# Substitutions in a nanobody against a Hydrogenophaga VOC family protein

Target, a VOC family protein from Hydrogenophaga: MAITKLRLAYHVHDDVAALSAFYEKALGFEYLFQDADRWLEMKVGDARFALASRAEAAEACRGPVLVFDSDDLEADADAIRRHGGEVTGQRDMGAHGRTLTARDPSGTVFQLFARPKGRHPT

Starting nanobody (VHH): QVQLQESGGGLVQAGGSLRLSCAASGTTVSSYPFGWYRQAPGKEREFVATISTDGSTRYADSVKGRFTISRDNAKNTVYLQMNSLKPEDTAVYYCAVFSGAFGLAEYWGQGTQVTVSS

Here is the predicted structure of the unmutated complex.
Amino acid sequence: MAITKLRLAYHVHDDVAALSAFYEKALGFEYLFQDADRWLEMKVGDARFALASRAEAAEACRGPVLVFDSDDLEADADAIRRHGGEVTGQRDMGAHGRTLTARDPSGTVFQLFARPKGRHPT
Amino acid sequence: QVQLQESGGGLVQAGGSLRLSCAASGTTVSSYPFGWYRQAPGKEREFVATISTDGSTRYADSVKGRFTISRDNAKNTVYLQMNSLKPEDTAVYYCAVFSGAFGLAEYWGQGTQVTVSS
């Protein structure tokens, strides 16, 4: 069992700052940080919600993307394949962790995130 | 391994100034977004200022015009210049770095106390 939590959901939009204003002002989401025009992340209580440019978003996604924390990406990749899913990509960002992109059997894109080994939030 | 060390906090009278420093190791201040956040006793941690990889900045409404976030790539350090300080600015100030896209990893410093006396 390697999936440990739903890390965040993100919605795809080309103007992340403009769309963020709706969520911040209309729904009271709390701004956390922005990375250029590529990514803007907000807090909703203990949960995270983000906006991603099309260039940053998971390839081939058609709607919001769910991202789950994994403590073993290789085991989860194997389980995805065994149960009718497809692993479509991986990204290694070194000290900033690793991601895996997959499709479920219906074709819905989702992602997994693994923290760098040996570094745990406390 | 990513480490952030804040410094520059202290006791200051209202109307005074302080500059906080966030020395980073294991990451590069020009490659990832950084921010300053603060937590007063009995309150939730709140956003103060952020600086993006492209150098763009954003400030909480309560500090606009008084605080400035900046970075020095050669020293691998992010700063918060705090001017016209008010007692309401009293808090522990934290530096944080984020992975950018997807919020995959984040690292926080241990914090530095700022106390503004009236």

In the starting complex, the nanobody's framework and CDR2 lay along the target strand carrying Y31, L32 and F33. CDR3 reached across target R7, Y10, W39 and F113, and both CDR1 and CDR3 met target H96. Residues are numbered sequentially along each chain, not by an antibody scheme.

All complexes here were modeled, so both structures and binding outcomes are predictions rather than measurements. Each candidate was built on, and compared with, the working design, meaning the best one up to that point.

## The edges of the site

R58T/A105Q gave weaker predicted binding. In CDR2, R58 had formed a salt bridge with target E24, which threonine could not supply, although it still touched target Y31. In CDR3, Q105 kept alanine's contact with target H96 and reached F113 and R115. The lost charge pair was a plausible cause, but the substitutions were not separated.

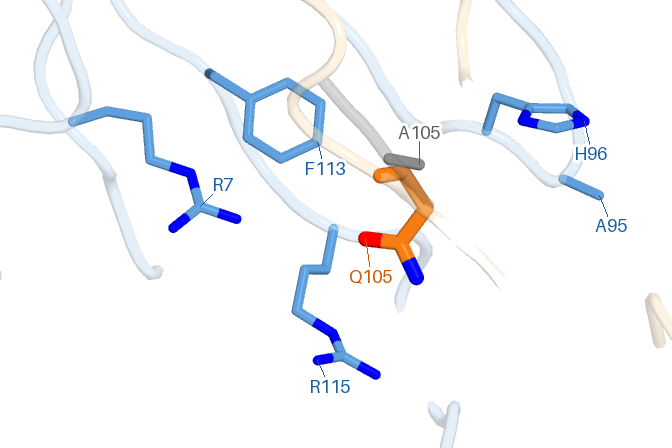
A105Q near target H96, F113 and R115, with the old side chain gray, the new one orange and target residues blue. Only one of the repeated predictions is pictured each time, with dashes for its possible hydrogen bonds; the text counts only contacts that most of the models share.

With A105D alone, predicted binding was about the same. The aspartate stayed against target H96, added F113 and formed salt bridges with R115 and R119. Its charge suited this basic patch, but the new contacts brought no clear benefit, and the starting sequence remained the working design.

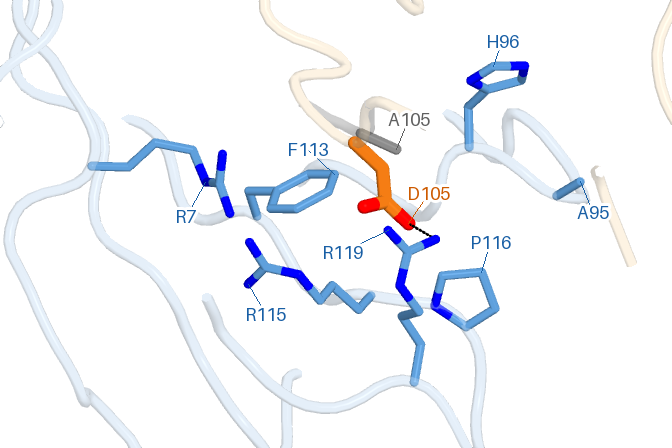
A105D with target H96, F113, R115 and R119.

Predicted binding weakened with Y32P in CDR1. The tyrosine had rested against target H96, whereas proline made no lasting contact. Binder V29 picked up H96, but hydrogen bonds from binder T27 to H96 and from Y107 to the target A95 backbone disappeared. Losing the aromatic ring and constraining the loop could both have contributed.

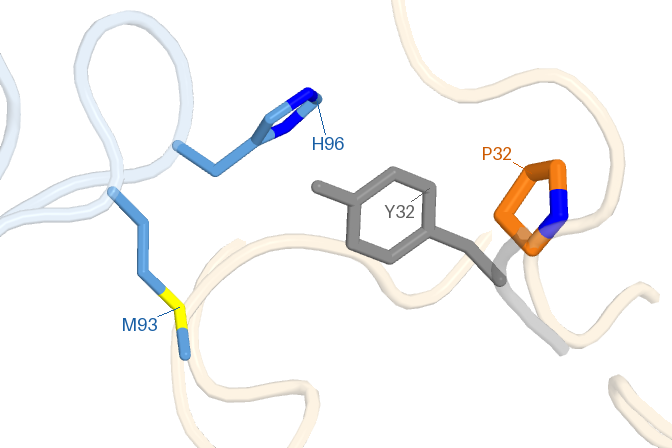
Y32P beside target M93 and H96.

## CDR3 and the target's sheet

T53E/F102D/L104Y made predicted binding far weaker. The model could not place the nanobody reliably, so only the old contacts offered clues. T53 had hydrogen-bonded to target D35, where a glutamate might be repelled. F102 had lain against target Y10 and Q111, and L104 against F113, a largely uncharged surface that seemed a poor home for aspartate.

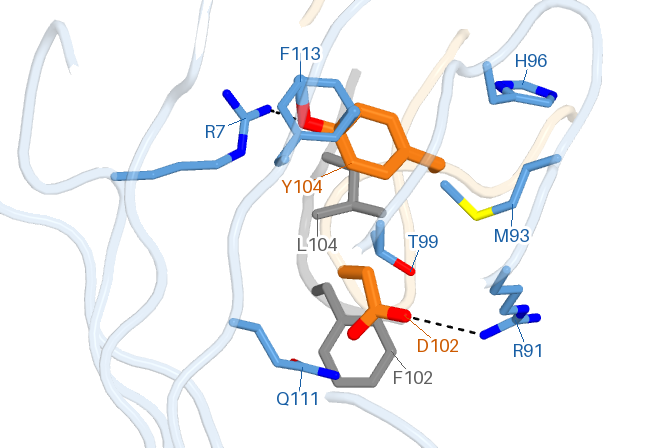
F102D and L104Y with target R7, Q111 and F113.

The next candidate, R58D/G100M/L104I, was predicted to bind more weakly. M100 kept glycine's backbone hydrogen bond to target W39 and added contact with D35. I104 stayed by target F113, but its backbone bonded to R115 instead of R7. D58 lost the salt bridge to target E24 and only grazed Y31 and Q34, while binder T50 lost its hydrogen bond to Y31. The charge reversal was one suspect among several.

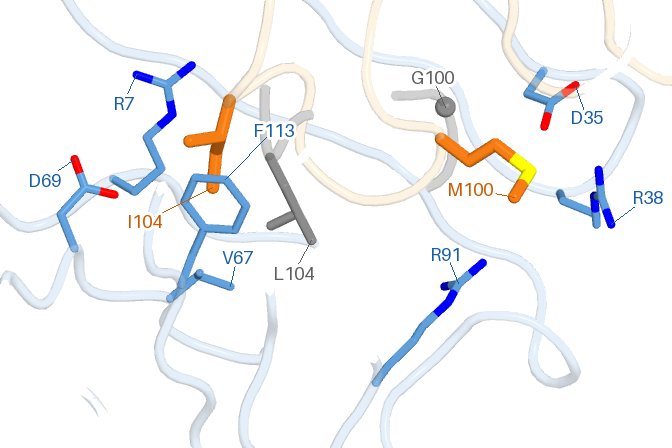
L104I and G100M with target R7, D35 and F113.

A101P/F102L left predicted binding essentially unchanged and was not kept. Proline extended alanine's contact with target W39 to R38 and E56. Leucine gave up target Y10 and Q111 for W39, T99 and F113, apparently trading one nonpolar fit for a comparable one.

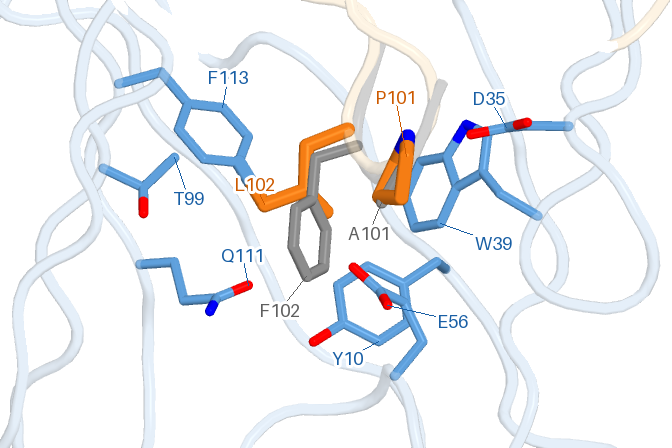
F102L and A101P with target Y10, W39, E56 and F113.

For T50W/F98I, predicted binding was much weaker, and no dependable complex emerged. T50 in CDR2 had hydrogen-bonded to target Y31 and sat against Y31 and F33, while F98 had covered target L32 and F33. Tryptophan may have been too bulky, or isoleucine a poor replacement for the flat ring.

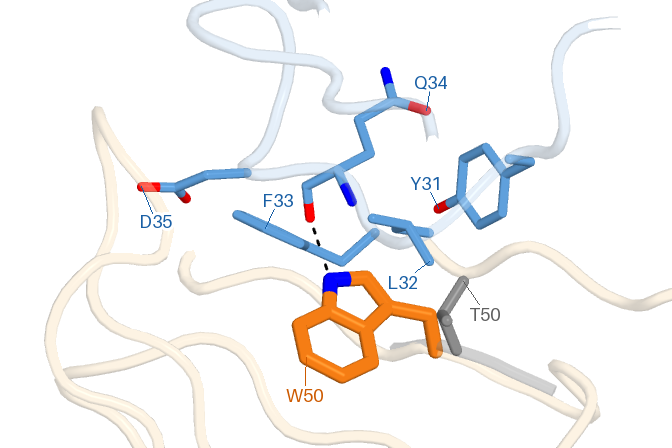
T50W beside target Y31, L32 and F33.

A101H made no real difference to predicted binding. Histidine left alanine's partner, target W39, to hydrogen-bond with E56 and touch R91. The position evidently tolerated a larger, polar side chain without profiting from it.

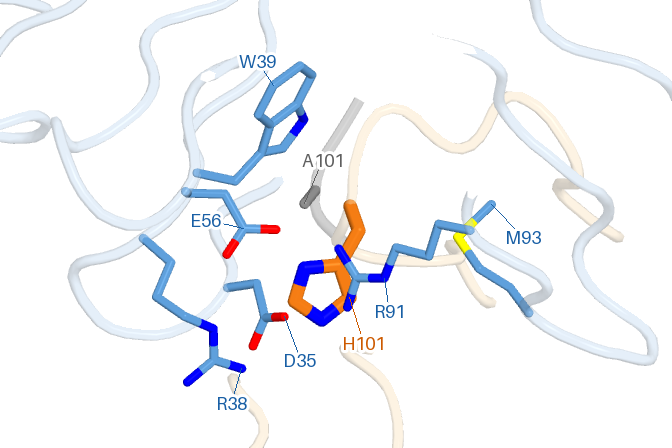
A101H with target W39, E56 and R91.

Much weaker predicted binding followed R58H/S99L/A101F. H58 kept target Y31 but lost the E24 salt bridge, and L99 lost serine's contact with target H96. F101 reached target W39, E56 and M93, but the whole nanobody shifted, giving up the hydrogen bonds from its T27 and T50. A new salt bridge between binder D61 and target K25 did not make up the difference.

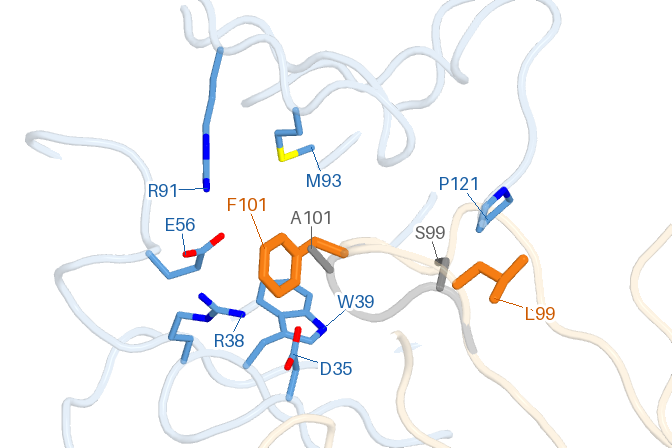
A101F and S99L near target W39, E56 and M93, with the old binder overlaid on the new pose.

Predicted binding held steady with Y107M. Tyrosine's hydrogen bond to the target A95 backbone went, and methionine found no stable partner. That bond at the end of CDR3 therefore seemed dispensable.

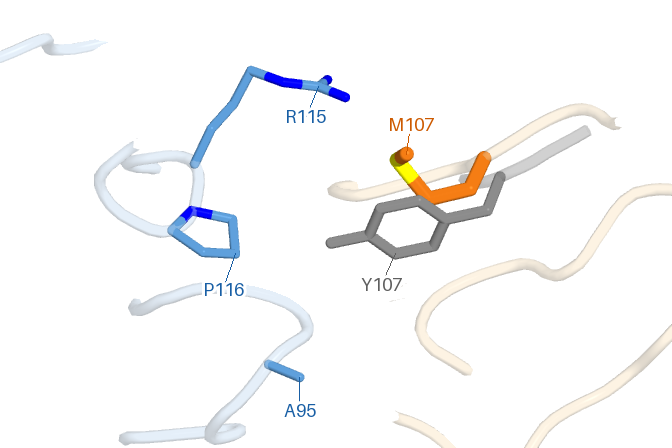
Y107M near target A95, R115 and P116.

G103Y produced stronger predicted binding and became the working design. Glycine had offered only backbone hydrogen bonds, to target R7 and E41. Tyrosine instead lay against target F33, D35 and W39 and hydrogen-bonded to D35 and R38. An aromatic ring with a polar tip likely suited this mix of aromatic and charged neighbors. Elsewhere, binder L104 reached target V67, and S99 replaced T27 in hydrogen bonding to target H96.

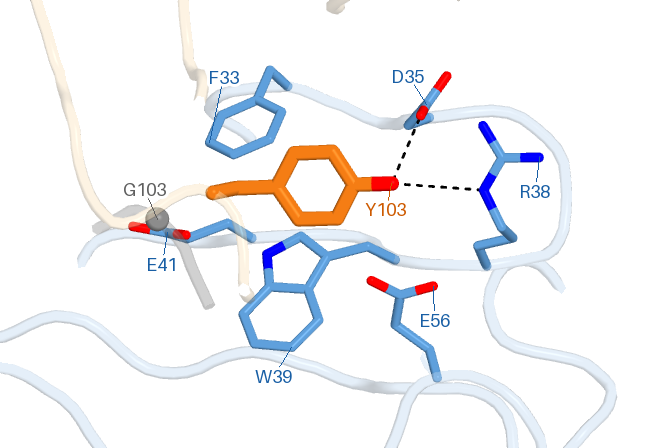
G103Y with target F33, D35, R38 and W39.

## CDR2 and the middle of CDR3

On that background, R58K/L104K was predicted to bind far more weakly. K58 kept the positive charge but not the salt bridge to target E24. K104 retained the backbone bond to target R7 and paired with E41, but abandoned leucine's contacts with L8, V67 and F113. A salt bridge was probably a poor exchange for that hydrophobic fit, though either lysine could have been costly.

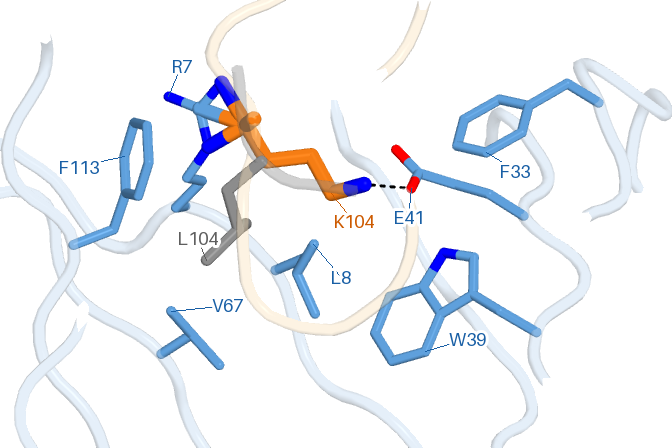
L104K with target R7, L8, E41, V67 and F113.

G26Y/F102W/Y103D also weakened predicted binding. Position 26 in CDR1 was marginal either way, brushing target H96 before and A95 after. W102 left target Y10, W39, A57 and Q111 for R91 and a hydrogen bond to E56. D103 lost the tyrosine's contacts around target F33, D35 and W39 and lay by M93 and H96 instead, plausibly undoing the earlier gain.

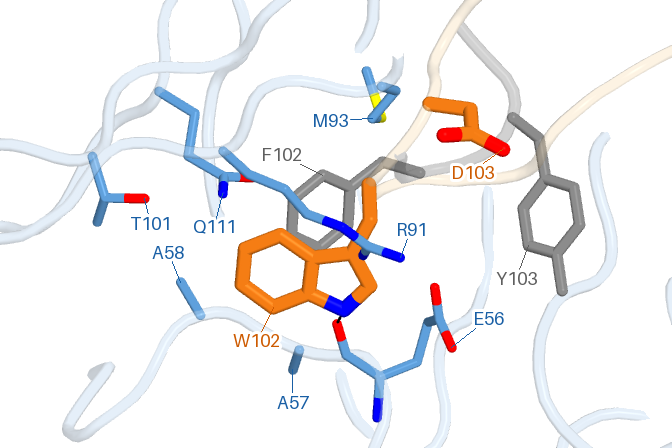
F102W and Y103D with target E56, R91, M93 and Q111.

S52R alone was enough to make predicted binding far weaker. Serine had hydrogen-bonded to the backbone of target A36, whereas arginine only leaned on Q34. Binder T50 also lost its bond to target Y31 and its contact with F33, and T53 its packing against D35. Despite the acidic D35 nearby, this close-fitting stretch of CDR2 apparently had no room for a long cation.

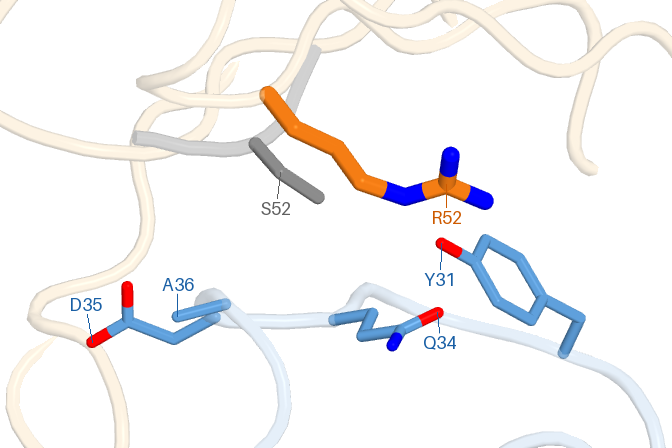
S52R with target Y31, Q34, D35 and A36.

With F102N/L104P/A105I, predicted binding came out weaker. N102 exchanged phenylalanine's packing around target Y10 and W39 for hydrogen bonds to R91 and T99. P104 kept leucine's nonpolar neighbors but lost the backbone bond to target R7, while I105 added target F113 to H96. Reduced hydrophobic burial at 102 and proline's missing backbone NH were both reasonable explanations.

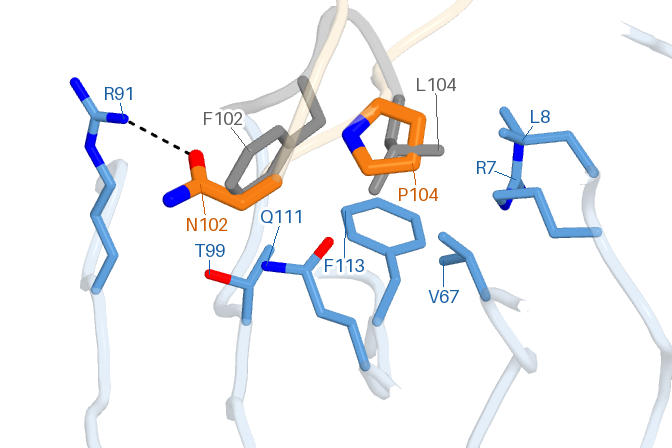
F102N and L104P with target R7, V67, R91 and T99.

S99A/A101P/F102L strengthened predicted binding, and all three substitutions entered the working design. A99 still touched target H96 without serine's hydrogen bond, and binder Y107 now bonded to that histidine. A101 had only skimmed the surface, but proline settled against target R91, M93, G97, R98, T99 and F113. L102 kept target Y10 and W39 and traded A57 and Q111 for V67. Since A101P/F102L had been neutral earlier, the gain may have depended on Y103, A99 or both.

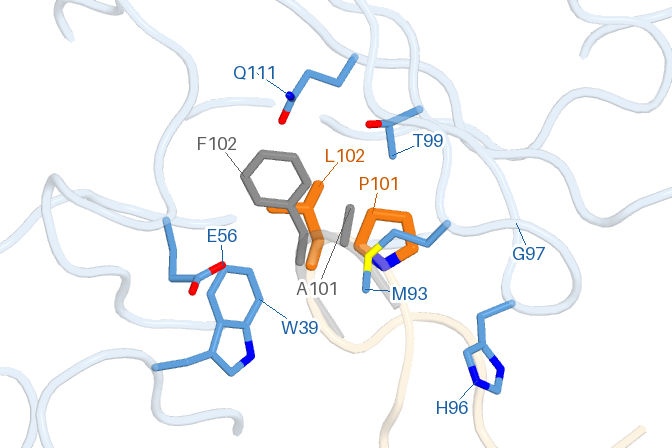
F102L and A101P with target W39, M93, G97 and T99.

R58F/L104F led to weaker predicted binding. F104 kept leucine's contacts with target R7, L8 and F113 and spread to W39, V67 and T99, while binder L102 lost V67. F58 touched target Q34 in place of E24 and Y31. The lost salt bridge or crowding within CDR3 may have outweighed the extra contact.

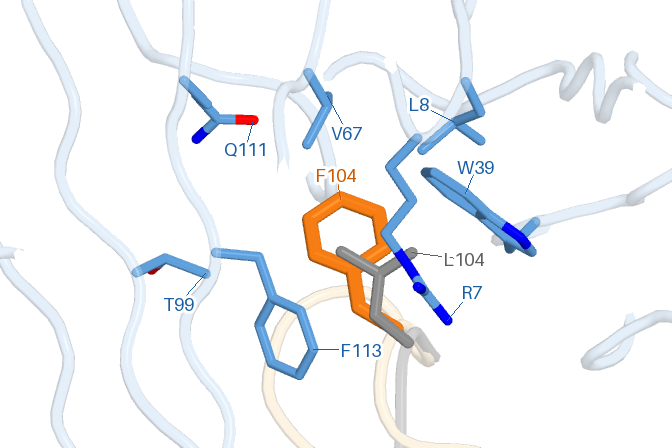
L104F with target R7, L8, W39, V67 and F113.

## The end of CDR3, by target H96 and R115

Y107H gave roughly unchanged predicted binding and was set aside. Tyrosine had hydrogen-bonded to target H96 and rested against R115, whereas histidine made only glancing contact with R115. As with methionine, removing the tyrosine seemed to cost little.

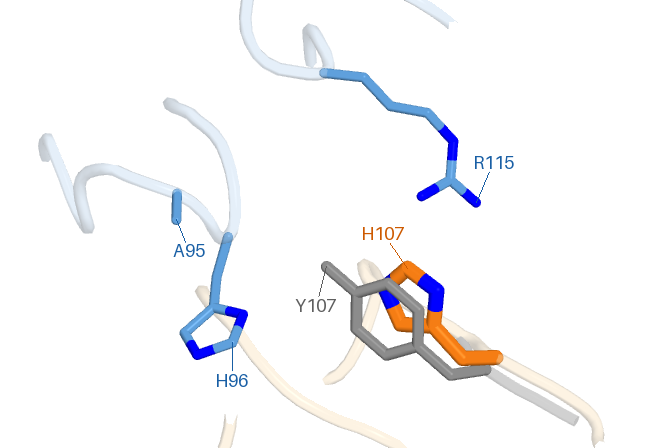
Y107H with target A95, H96 and R115.

For A105D/Y107H, predicted binding was stronger, and both substitutions were kept. H107 again gave up tyrosine's bond to target H96 and hardly reached R115. Where alanine had simply touched H96, D105 hydrogen-bonded to it and formed a salt bridge with R115. Because Y107H alone had changed little, the aspartate probably drove the gain. It had been neutral on the starting sequence, however, so it may have needed H107 or the remodeled loop.

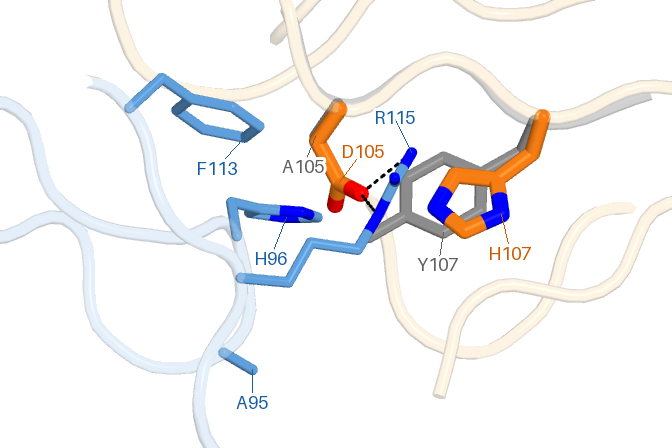
A105D and Y107H with target H96, F113 and R115.

## The whole interface

The best design overall was: QVQLQESGGGLVQAGGSLRLSCAASGTTVSSYPFGWYRQAPGKEREFVATISTDGSTRYADSVKGRFTISRDNAKNTVYLQMNSLKPEDTAVYYCAVFAGPLYLDEHWGQGTQVTVSS

It carried S99A/A101P/F102L/G103Y/A105D/Y107H, all in CDR3. Its predicted binding was far stronger than that of the starting nanobody, and its interface was modeled with confidence.

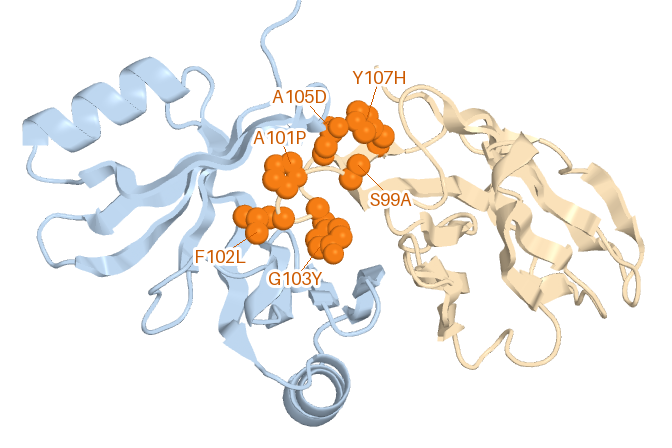
The final complex, with the target pale blue, the binder pale orange and side chains that differ from the start as orange spheres.

Along the target's Y31 to A36 stretch, the predictions favored the original binder residues: small polar side chains at 50, 52 and 53, and aromatics at 37, 47 and 98. They also favored Y32 beside target H96 and R58 paired with target E24. Every candidate that replaced R58 lost that salt bridge and had weaker predicted binding, although each carried other substitutions too.

In CDR3, the clearest preference was for tyrosine at 103, against target F33, D35 and W39. Around it, the predictions favored a small residue at 99, proline at 101 against target M93 and T99, and leucines at 102 and 104 over target Y10, W39, V67, L8 and F113. Aspartate at 105 suited target H96 and R115, while 107 was permissive. The gains at 99, 101, 102 and 105 appeared only in combination.

The predictions argued against proline at 32 and arginine at 52. On evidence from combined substitutions only, they also disfavored bulk at 50, charged residues at 102 to 104, and losing the backbone hydrogen bond from 104 to target R7.